# Engineering a minibinder against a bacterial DUF7718 domain-containing protein

The target is a bacterial DUF7718 domain-containing protein.

Target sequence: MEYKSYVHMLTPTDRKRYQHLREGKKISGFVVQYETKIGDKWYPVVRYDTAHGVAHKDVLNHRGLREKVMLGEMDYKEALNLADVDIRENWTSYRAQFLRRMGKSTTPP

Starting minibinder: SKEEAELAVKVAKAKTPRALLRLLRRLVRLANGGQNTPTIRRLAKRAMFKIFDATANMPDVEPVTIDANTEEEDDEEDDQ

A model of the two together, with the target as the first chain:
Amino acid sequence: MEYKSYVHMLTPTDRKRYQHLREGKKISGFVVQYETKIGDKWYPVVRYDTAHGVAHKDVLNHRGLREKVMLGEMDYKEALNLADVDIRENWTSYRAQFLRRMGKSTTPP
Amino acid sequence: SKEEAELAVKVAKAKTPRALLRLLRRLVRLANGGQNTPTIRRLAKRAMFKIFDATANMPDVEPVTIDANTEEEDDEEDDQ
């Protein structure tokens, strides 16, 4: 079994964090998470993981509340590729949504 | 279970990059070990996900690469 974890910086304040588990050539588990830094703290914004035995996508707010997005049946290699492409292409939109939701929570009527 | 509680305590106690790397090496061996029960292997994988969450705001943890096929080399305790 091989474990890898690494960070890919998108900007000084935006990154993808990866964790991969491999059993031979087969992906047996992963996390791919887009994070943004606000102040001195990194916040998860979008997360794909296999923690419950199937691939899941979560969209999070600044309090950690998760909106689950169904992926359907998908092998882990395909799910990992989808996760990487989705975050690479869409992280700015996810960040804008995250920040908008954070602003609503900090400006009550 | 006793094994699950022990792993959770070890994750909570690993507060430095070096301690986390040592713990990760042990978890990879546990998850790879054919002599271990499926329950122990599953718990080891779950602990790795918890470490991922715990390291989000800890500097200088990544990159990490661990291969269970080098277990003799991974048995060294490196606190230094």
């Amino acid at each position: 079994m091989e474990y890898k974890s690494y960070v890919h910086m998108l900007t000084p304040t935006d990154r993808k964090r990866y964790q991969h588990l491999r059993e031979g050539k087969k992906i047996s588990g992963f996390v791919v998470q887009y994070e943004t830094k606000i102040g001195d703290k990194w916040y998860p914004v979008v997360r794909y993981d296999t923690a419950h035995g199937v691939a899941h996508k979560d969209v999070l707010n600044h309090r950690g509340l998760r909106e689950k997005v169904m992926l359907g049946e998908m092998d882990y290699k395909e799910a990992l590729n989808l996760a990487d492409v989705d975050i690479r292409e869409n992280w700015t939109s996810y960040r804008a949504q995250f920040l908008r939701r954070m602003g609503k929570s900090t400006t009550p009527p | 279970s006793k094994e699950e509680a022990e792993l959770a305590v070890k994750v909570a106690k690993a507060k430095t990059p070096r301690a986390l790397l040592r713990l990760l090496r042990r978890l990879v061996r546990l998850a790879n070990g054919g002599q271990n029960t499926p329950t122990i292997r599953r718990l080891a994988k779950r602990a790795m996900f918890k470490i991922f969450d715990a390291t989000a705001n800890m500097p200088d943890v990544e990159p990490v690469t661990i291969d269970a096929n080098t277990e003799e080399e991974d048995d060294e305790e490196d606190d230094q």

All structures and effects described here are a model's predictions, plausible but unverified by experiment.

## The helices and adjoining strand

The first candidate carries Leu24→Trp + Ala31→Val + Lys45→Ala + Phe52→Lys, and its predicted binding worsens sharply. In the starting binder, Leu24 and Ala31 of helix 2 rest on target Tyr3 and Met1. In helix 3, Lys45 forms a salt bridge with target Glu23, and Phe52 covers target Arg17, Tyr18, Gln19, Val31 and Gln33. The candidate cannot be placed reliably on the target, and no single replacement can be blamed. The starting design remains the parent sequence, which changes only when a candidate improves on it.

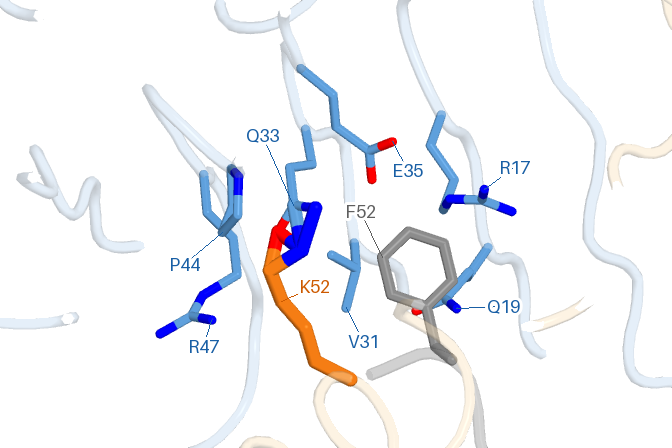
Phe52→Lys, with the old side chain in gray, the new in orange, and target residues including Arg17, Gln19, Val31 and Gln33 in blue. Each close-up shows one of several predicted models, with close polar atoms joined by dashes; some don't hold up in repeat predictions, and the text doesn't count them.

Calculations indicate that Leu24→Tyr + Val28→Phe + Ala31→Gly + Asn32→Leu strongly disfavors complex formation. The binder docks differently: positions 24 and 28 leave target Tyr3 for Met1 and Ser28, while positions 31 and 32 release target Met1. Helix 2 may be unable to seat the larger rings in its original orientation.

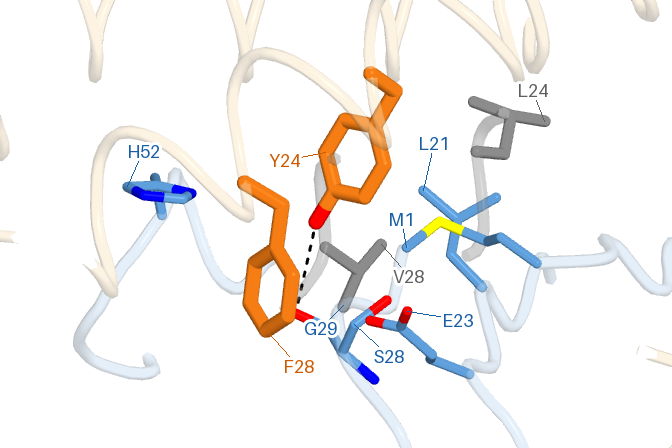
Val28→Phe + Leu24→Tyr near target Met1, Leu21 and Ser28, with the old binder overlaid on the new pose.

The binder with Leu24→Trp + Asn32→Ser + Asp53→Asn + Val64→His is predicted to bind far less avidly than the parent sequence. The replacements remove the charge that binder Asp53 pairs with target Arg47, shorten the side chain that bonds to the backbone of target Met1, and put rings where aliphatic groups meet target Tyr3. No dependable pose emerges to show which matters most.

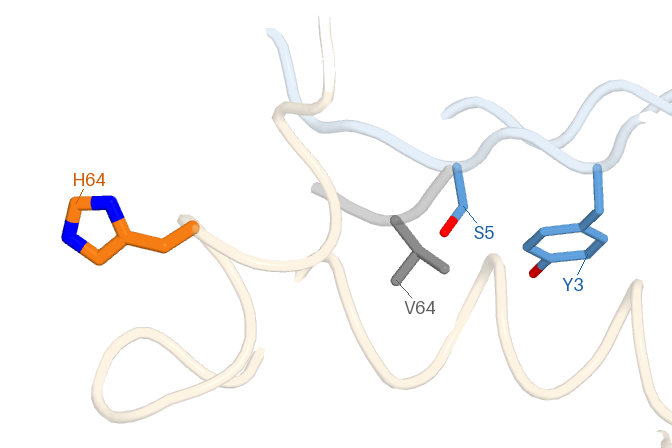
Val64→His beside target Tyr3 and Ser5, with the candidate overlaid on the earlier pose.

Phe49→Tyr seems, in the model, to hurt binding. Binder Phe49, on helix 3, lies against target Val31, Thr50 and Ala51, whereas tyrosine meets target Leu21 and hydrogen-bonds to the backbone of target Ser28. The binder shifts, and its Val28 and Met48 lose target Tyr3. The added hydroxyl probably suits the original, largely nonpolar patch poorly.

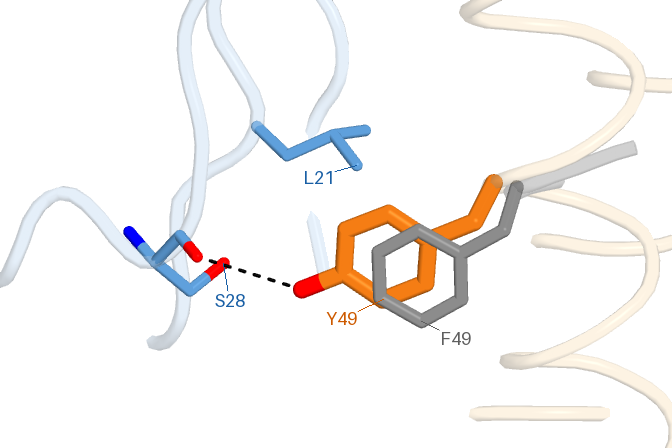
Phe49→Tyr near target Leu21 and Ser28, with the old binder overlaid on the new pose.

Under Phe52→Tyr + Asp53→Asn + Thr65→Val + Ala68→Phe, computed binding is worse. Binder Tyr52 keeps the old ring's packing partners, but Asn53 offers target Arg47 a hydrogen bond in place of a salt bridge. Just beyond the binder's strand, position 68 gives up its backbone bond with target Met1 to lean on target Tyr3. The pose moves, and the individual effects cannot be separated.

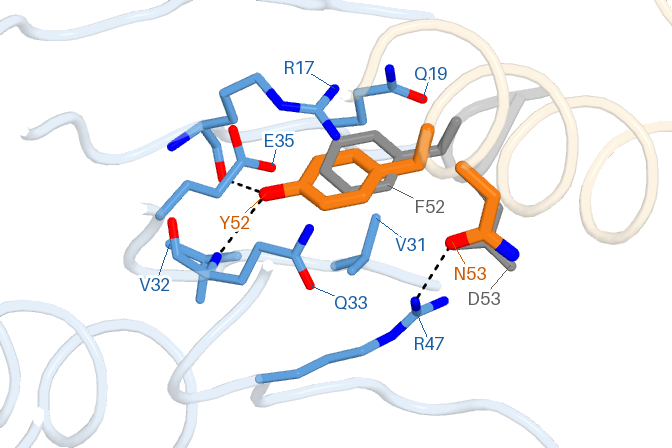
Phe52→Tyr + Asp53→Asn among target Arg17, Gln19, Gln33 and Arg47.

Given Ala31→Gln + Asn32→Ser + Met48→Glu + Glu62→Lys, the candidate is expected to fall far short of the parent sequence. In a shifted pose, binder positions 31 and 32 lose target Met1, position 48 keeps target Leu21 but loses Tyr3, and Lys62 only grazes target Ser5. Placing a carboxylate where methionine meets hydrophobic side chains is one plausible cost.

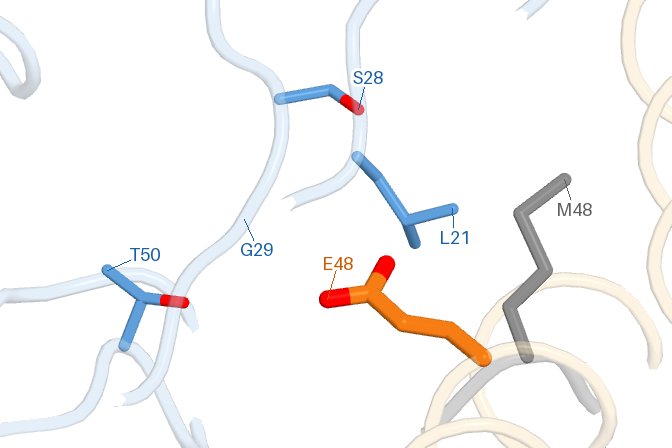
Met48→Glu near target Leu21, Ser28 and Gly29, with the old binder overlaid on the new pose.

## Helix 3 and the loop that follows

With Glu62→Pro alone, predicted binding improves. Binder Glu62, in the loop before the strand, lies along target Ser5, Tyr6 and Val7 and forms a salt bridge with target Arg17. Proline makes no lasting contact, so the contacts do not explain the gain. Its restricted backbone may help prepare the nearby strand for pairing. This candidate becomes the parent sequence.

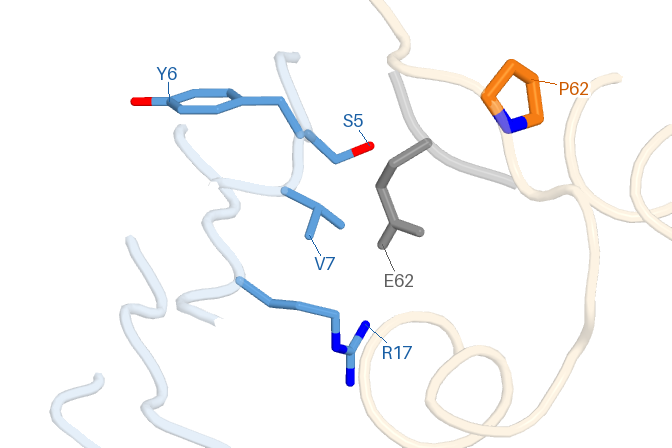
Glu62→Pro beside target Ser5, Tyr6, Val7 and Arg17.

Calculations indicate that Ala56→Phe strongly disfavors the complex. Binder Ala56, just past helix 3, bonds through its backbone to target Arg15. Phenylalanine instead occupies target Arg17, Gln19, Val31 and Gln33, the surface that binder Phe52 covers in the parent sequence. The pose shifts, perhaps because the two rings compete for one site.

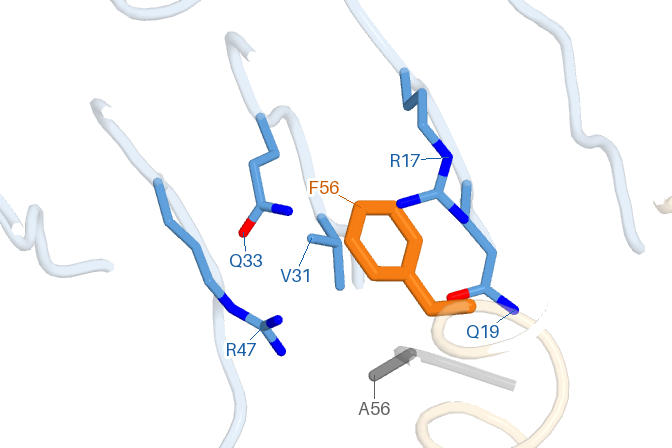
Ala56→Phe among target Arg17, Gln19, Val31 and Gln33, with the old binder overlaid on the new pose.

The binder with Phe49→Val is expected to bind about as avidly as the parent sequence. Valine retains target Val31 but loses Ala51, while the backbone of binder Met48 gains a hydrogen bond to target Gln19. A smaller nonpolar group thus appears sufficient here, although Phe49 is retained.

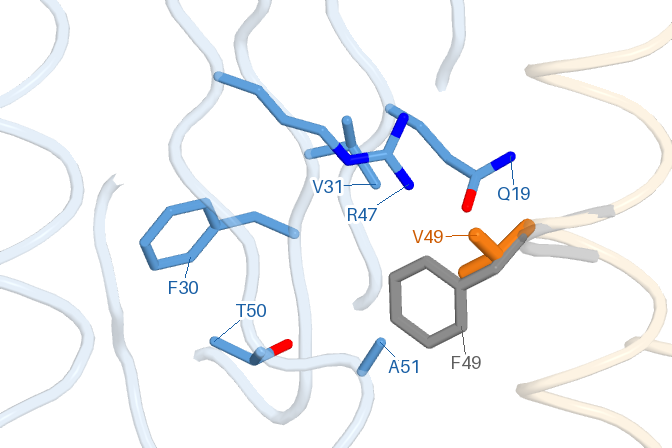
Phe49→Val near target Gln19, Val31 and Ala51.

Ala31→Ile + Phe52→Pro + Thr55→Glu + Ala56→Ser seems to hurt modelled binding badly. Binder Ile31 still touches target Met1, and Glu55 forms a salt bridge with target Arg17. However, position 52 loses target Tyr18, Val31 and Gln33, and position 56 loses its bond to target Arg15. Proline may also distort helix 3, since it has no backbone amide hydrogen.

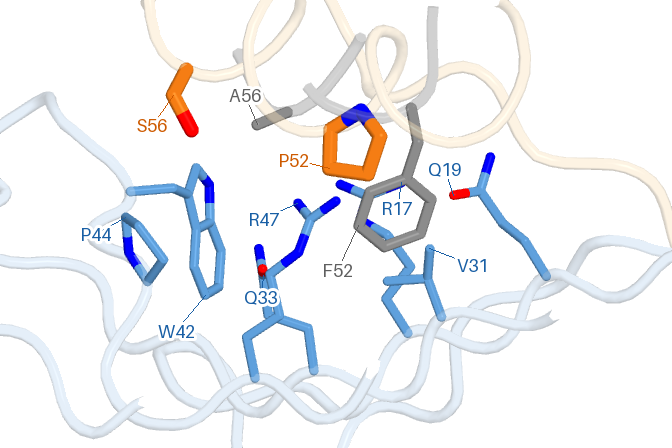
Phe52→Pro + Ala56→Ser near target Arg17, Gln19, Trp42 and Pro44.

## The paired strand and the face of the sheet

Under Leu24→Phe + Ala31→Leu + Ile66→Asn + Ala68→Leu, predicted binding is much worse. The helix 2 positions keep their partners, but binder position 66 loses both its packing and its backbone pairing with target Tyr3. Position 68 also loses its backbone bond to target Met1. Disrupted strand pairing is a likely cause, though no replacement is tested alone.

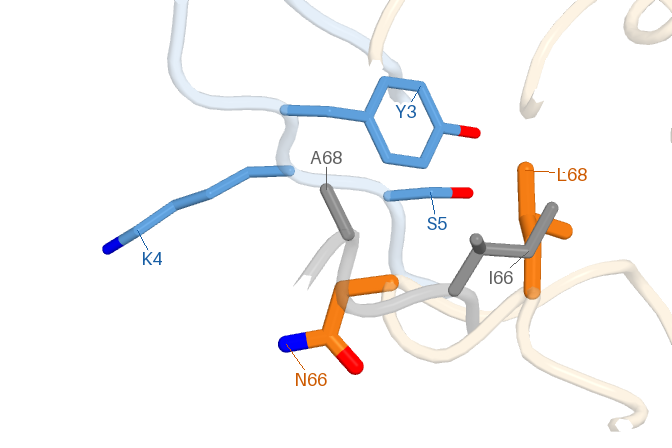
Ile66→Asn + Ala68→Leu along target Tyr3, Lys4 and Ser5, with the old binder overlaid on the new pose.

Given Phe52→Val, binding is expected to fall far below that of the parent sequence. Valine reaches target Arg17 and Gln19 but no longer Tyr18, Val31 or Gln33, and the backbone bond to target Arg17 disappears. Unlike position 49, binder position 52 appears to need a side chain that spans neighboring target strands.

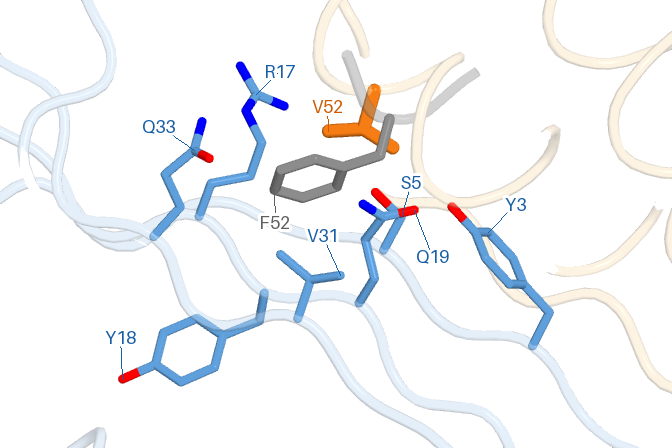
Phe52→Val among target Arg17, Tyr18, Gln19, Val31 and Gln33.

With Ala56→Gln, predicted binding holds roughly steady. Glutamine keeps the backbone bond to target Arg15 and adds hydrogen bonds to target Arg17, Gln33, Glu35 and the Trp42 backbone. These may only repay the cost of stripping water from polar groups and immobilizing a flexible side chain. The replacement is not carried forward.

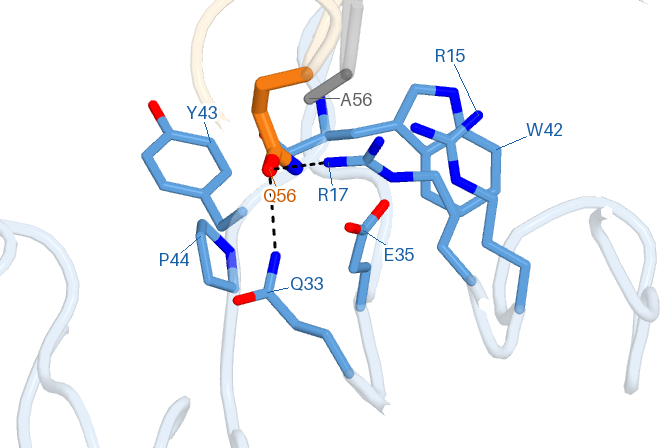
Ala56→Gln among target Arg15, Arg17, Gln33, Glu35 and Trp42.

Thr65→Met seems to matter little for computed binding and is also left behind. Either side chain rests against target Lys4 from the binder's strand, suggesting that this contact is not very selective.

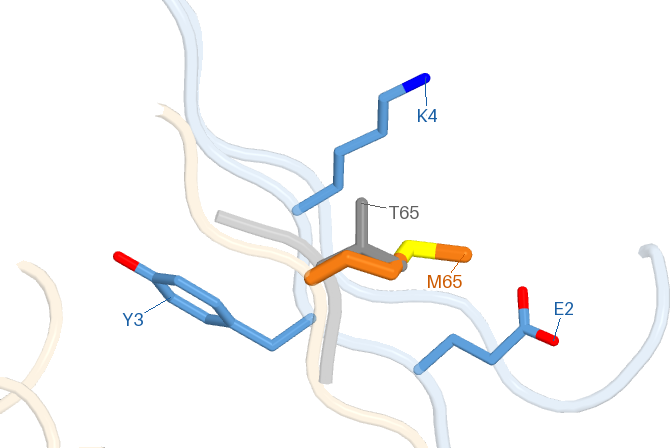
Thr65→Met beside target Glu2, Tyr3 and Lys4.

## Along helix 3

Under Ala44→Ser, predicted binding is better. Binder Ala44 has no persistent partner, whereas serine touches target Met1. Nearby contacts rearrange: binder Val28 moves from target Tyr3 to Met1, binder Arg41 meets target Glu23, and binder Lys45 trades its salt bridge with that glutamate for contact with target Ser28. The gain may come from this resettling as much as from serine itself. Ser44 joins Pro62 in the parent sequence.

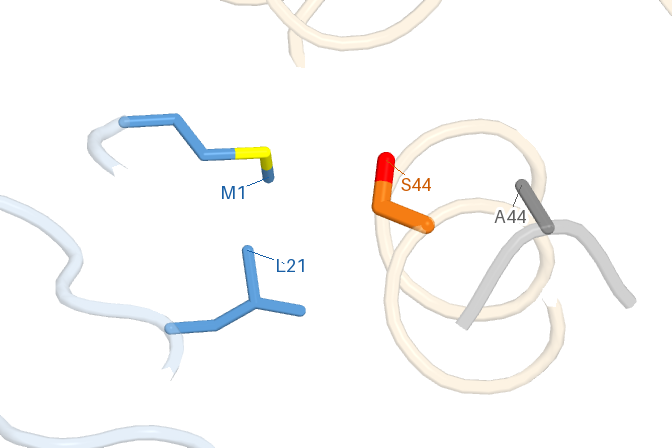
Ala44→Ser near target Met1 and Leu21.

Given Lys45→Gln + Phe52→His + Asp53→Gln + Pro59→Glu, the candidate is expected to surpass the parent sequence in binding. Binder Gln45 stays on target Leu21 and now hydrogen-bonds to target Ser28. Binder His52 keeps a flat ring against target Val31 and Gln33 while adding hydrogen bonds to target Gln19 and Gln33, a plausible match for this partly polar surface.

In the loop, where Pro59 only brushes the target, Glu59 forms a salt bridge with target Lys37 and hydrogen bonds with target Arg15 and Trp42. Binder Gln53 gives up the salt bridge to target Arg47. The credit belongs to the set, and all four replacements are kept.

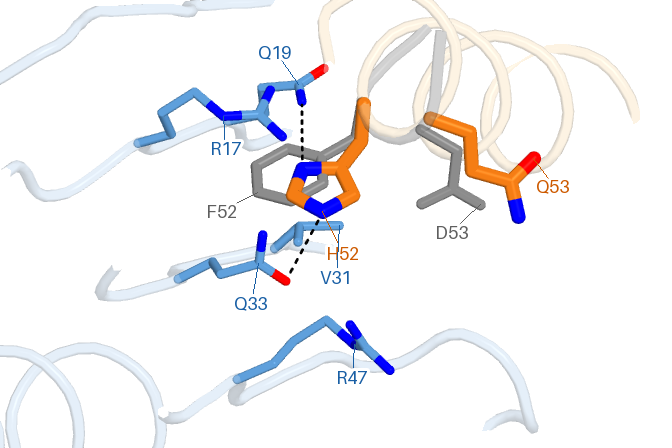
Phe52→His + Asp53→Gln among target Arg17, Gln19, Val31, Gln33 and Arg47.

## The whole interface

The best design carries Ala44→Ser + Lys45→Gln + Phe52→His + Asp53→Gln + Pro59→Glu + Glu62→Pro and is predicted to bind far better than the start, with a confidently modelled interface.

Final sequence: SKEEAELAVKVAKAKTPRALLRLLRRLVRLANGGQNTPTIRRLSQRAMFKIHQATANMEDVPPVTIDANTEEEDDEEDDQ

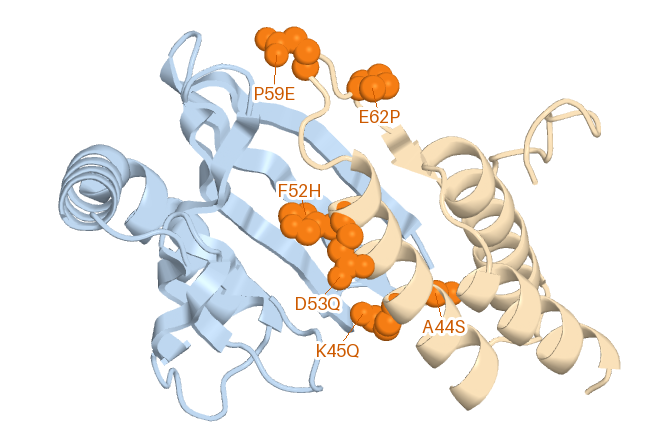
The final complex, with the target in pale blue, the binder in pale orange, and side chains that differ from the start as orange spheres.

The predictions favor a binder that pairs a strand with target Tyr3 and Ser5 and lays a helix across the neighboring strands. Nonpolar binder residues Leu24, Met48, Val64 and Ile66 gather around target Tyr3, while compact Val28, Ala31 and Ser44 meet target Met1. Binder position 52 does best with a ring, phenylalanine or histidine, that reaches target Val31 and Gln33. Position 49 accepts nonpolar phenylalanine or valine. Proline is favored at 62, as is the polar combination of Gln45, His52, Gln53 and Glu59.

The predictions discourage valine at binder position 52, tyrosine at 49 and phenylalanine at 56. Less certainly, because the evidence comes from combined replacements, they also discourage bulky residues on helix 2, a charge at 48 and disruption of the strand at 66. On this target, they favor preserving the seating of helix and strand over simply adding hydrogen bonds or retaining every salt bridge.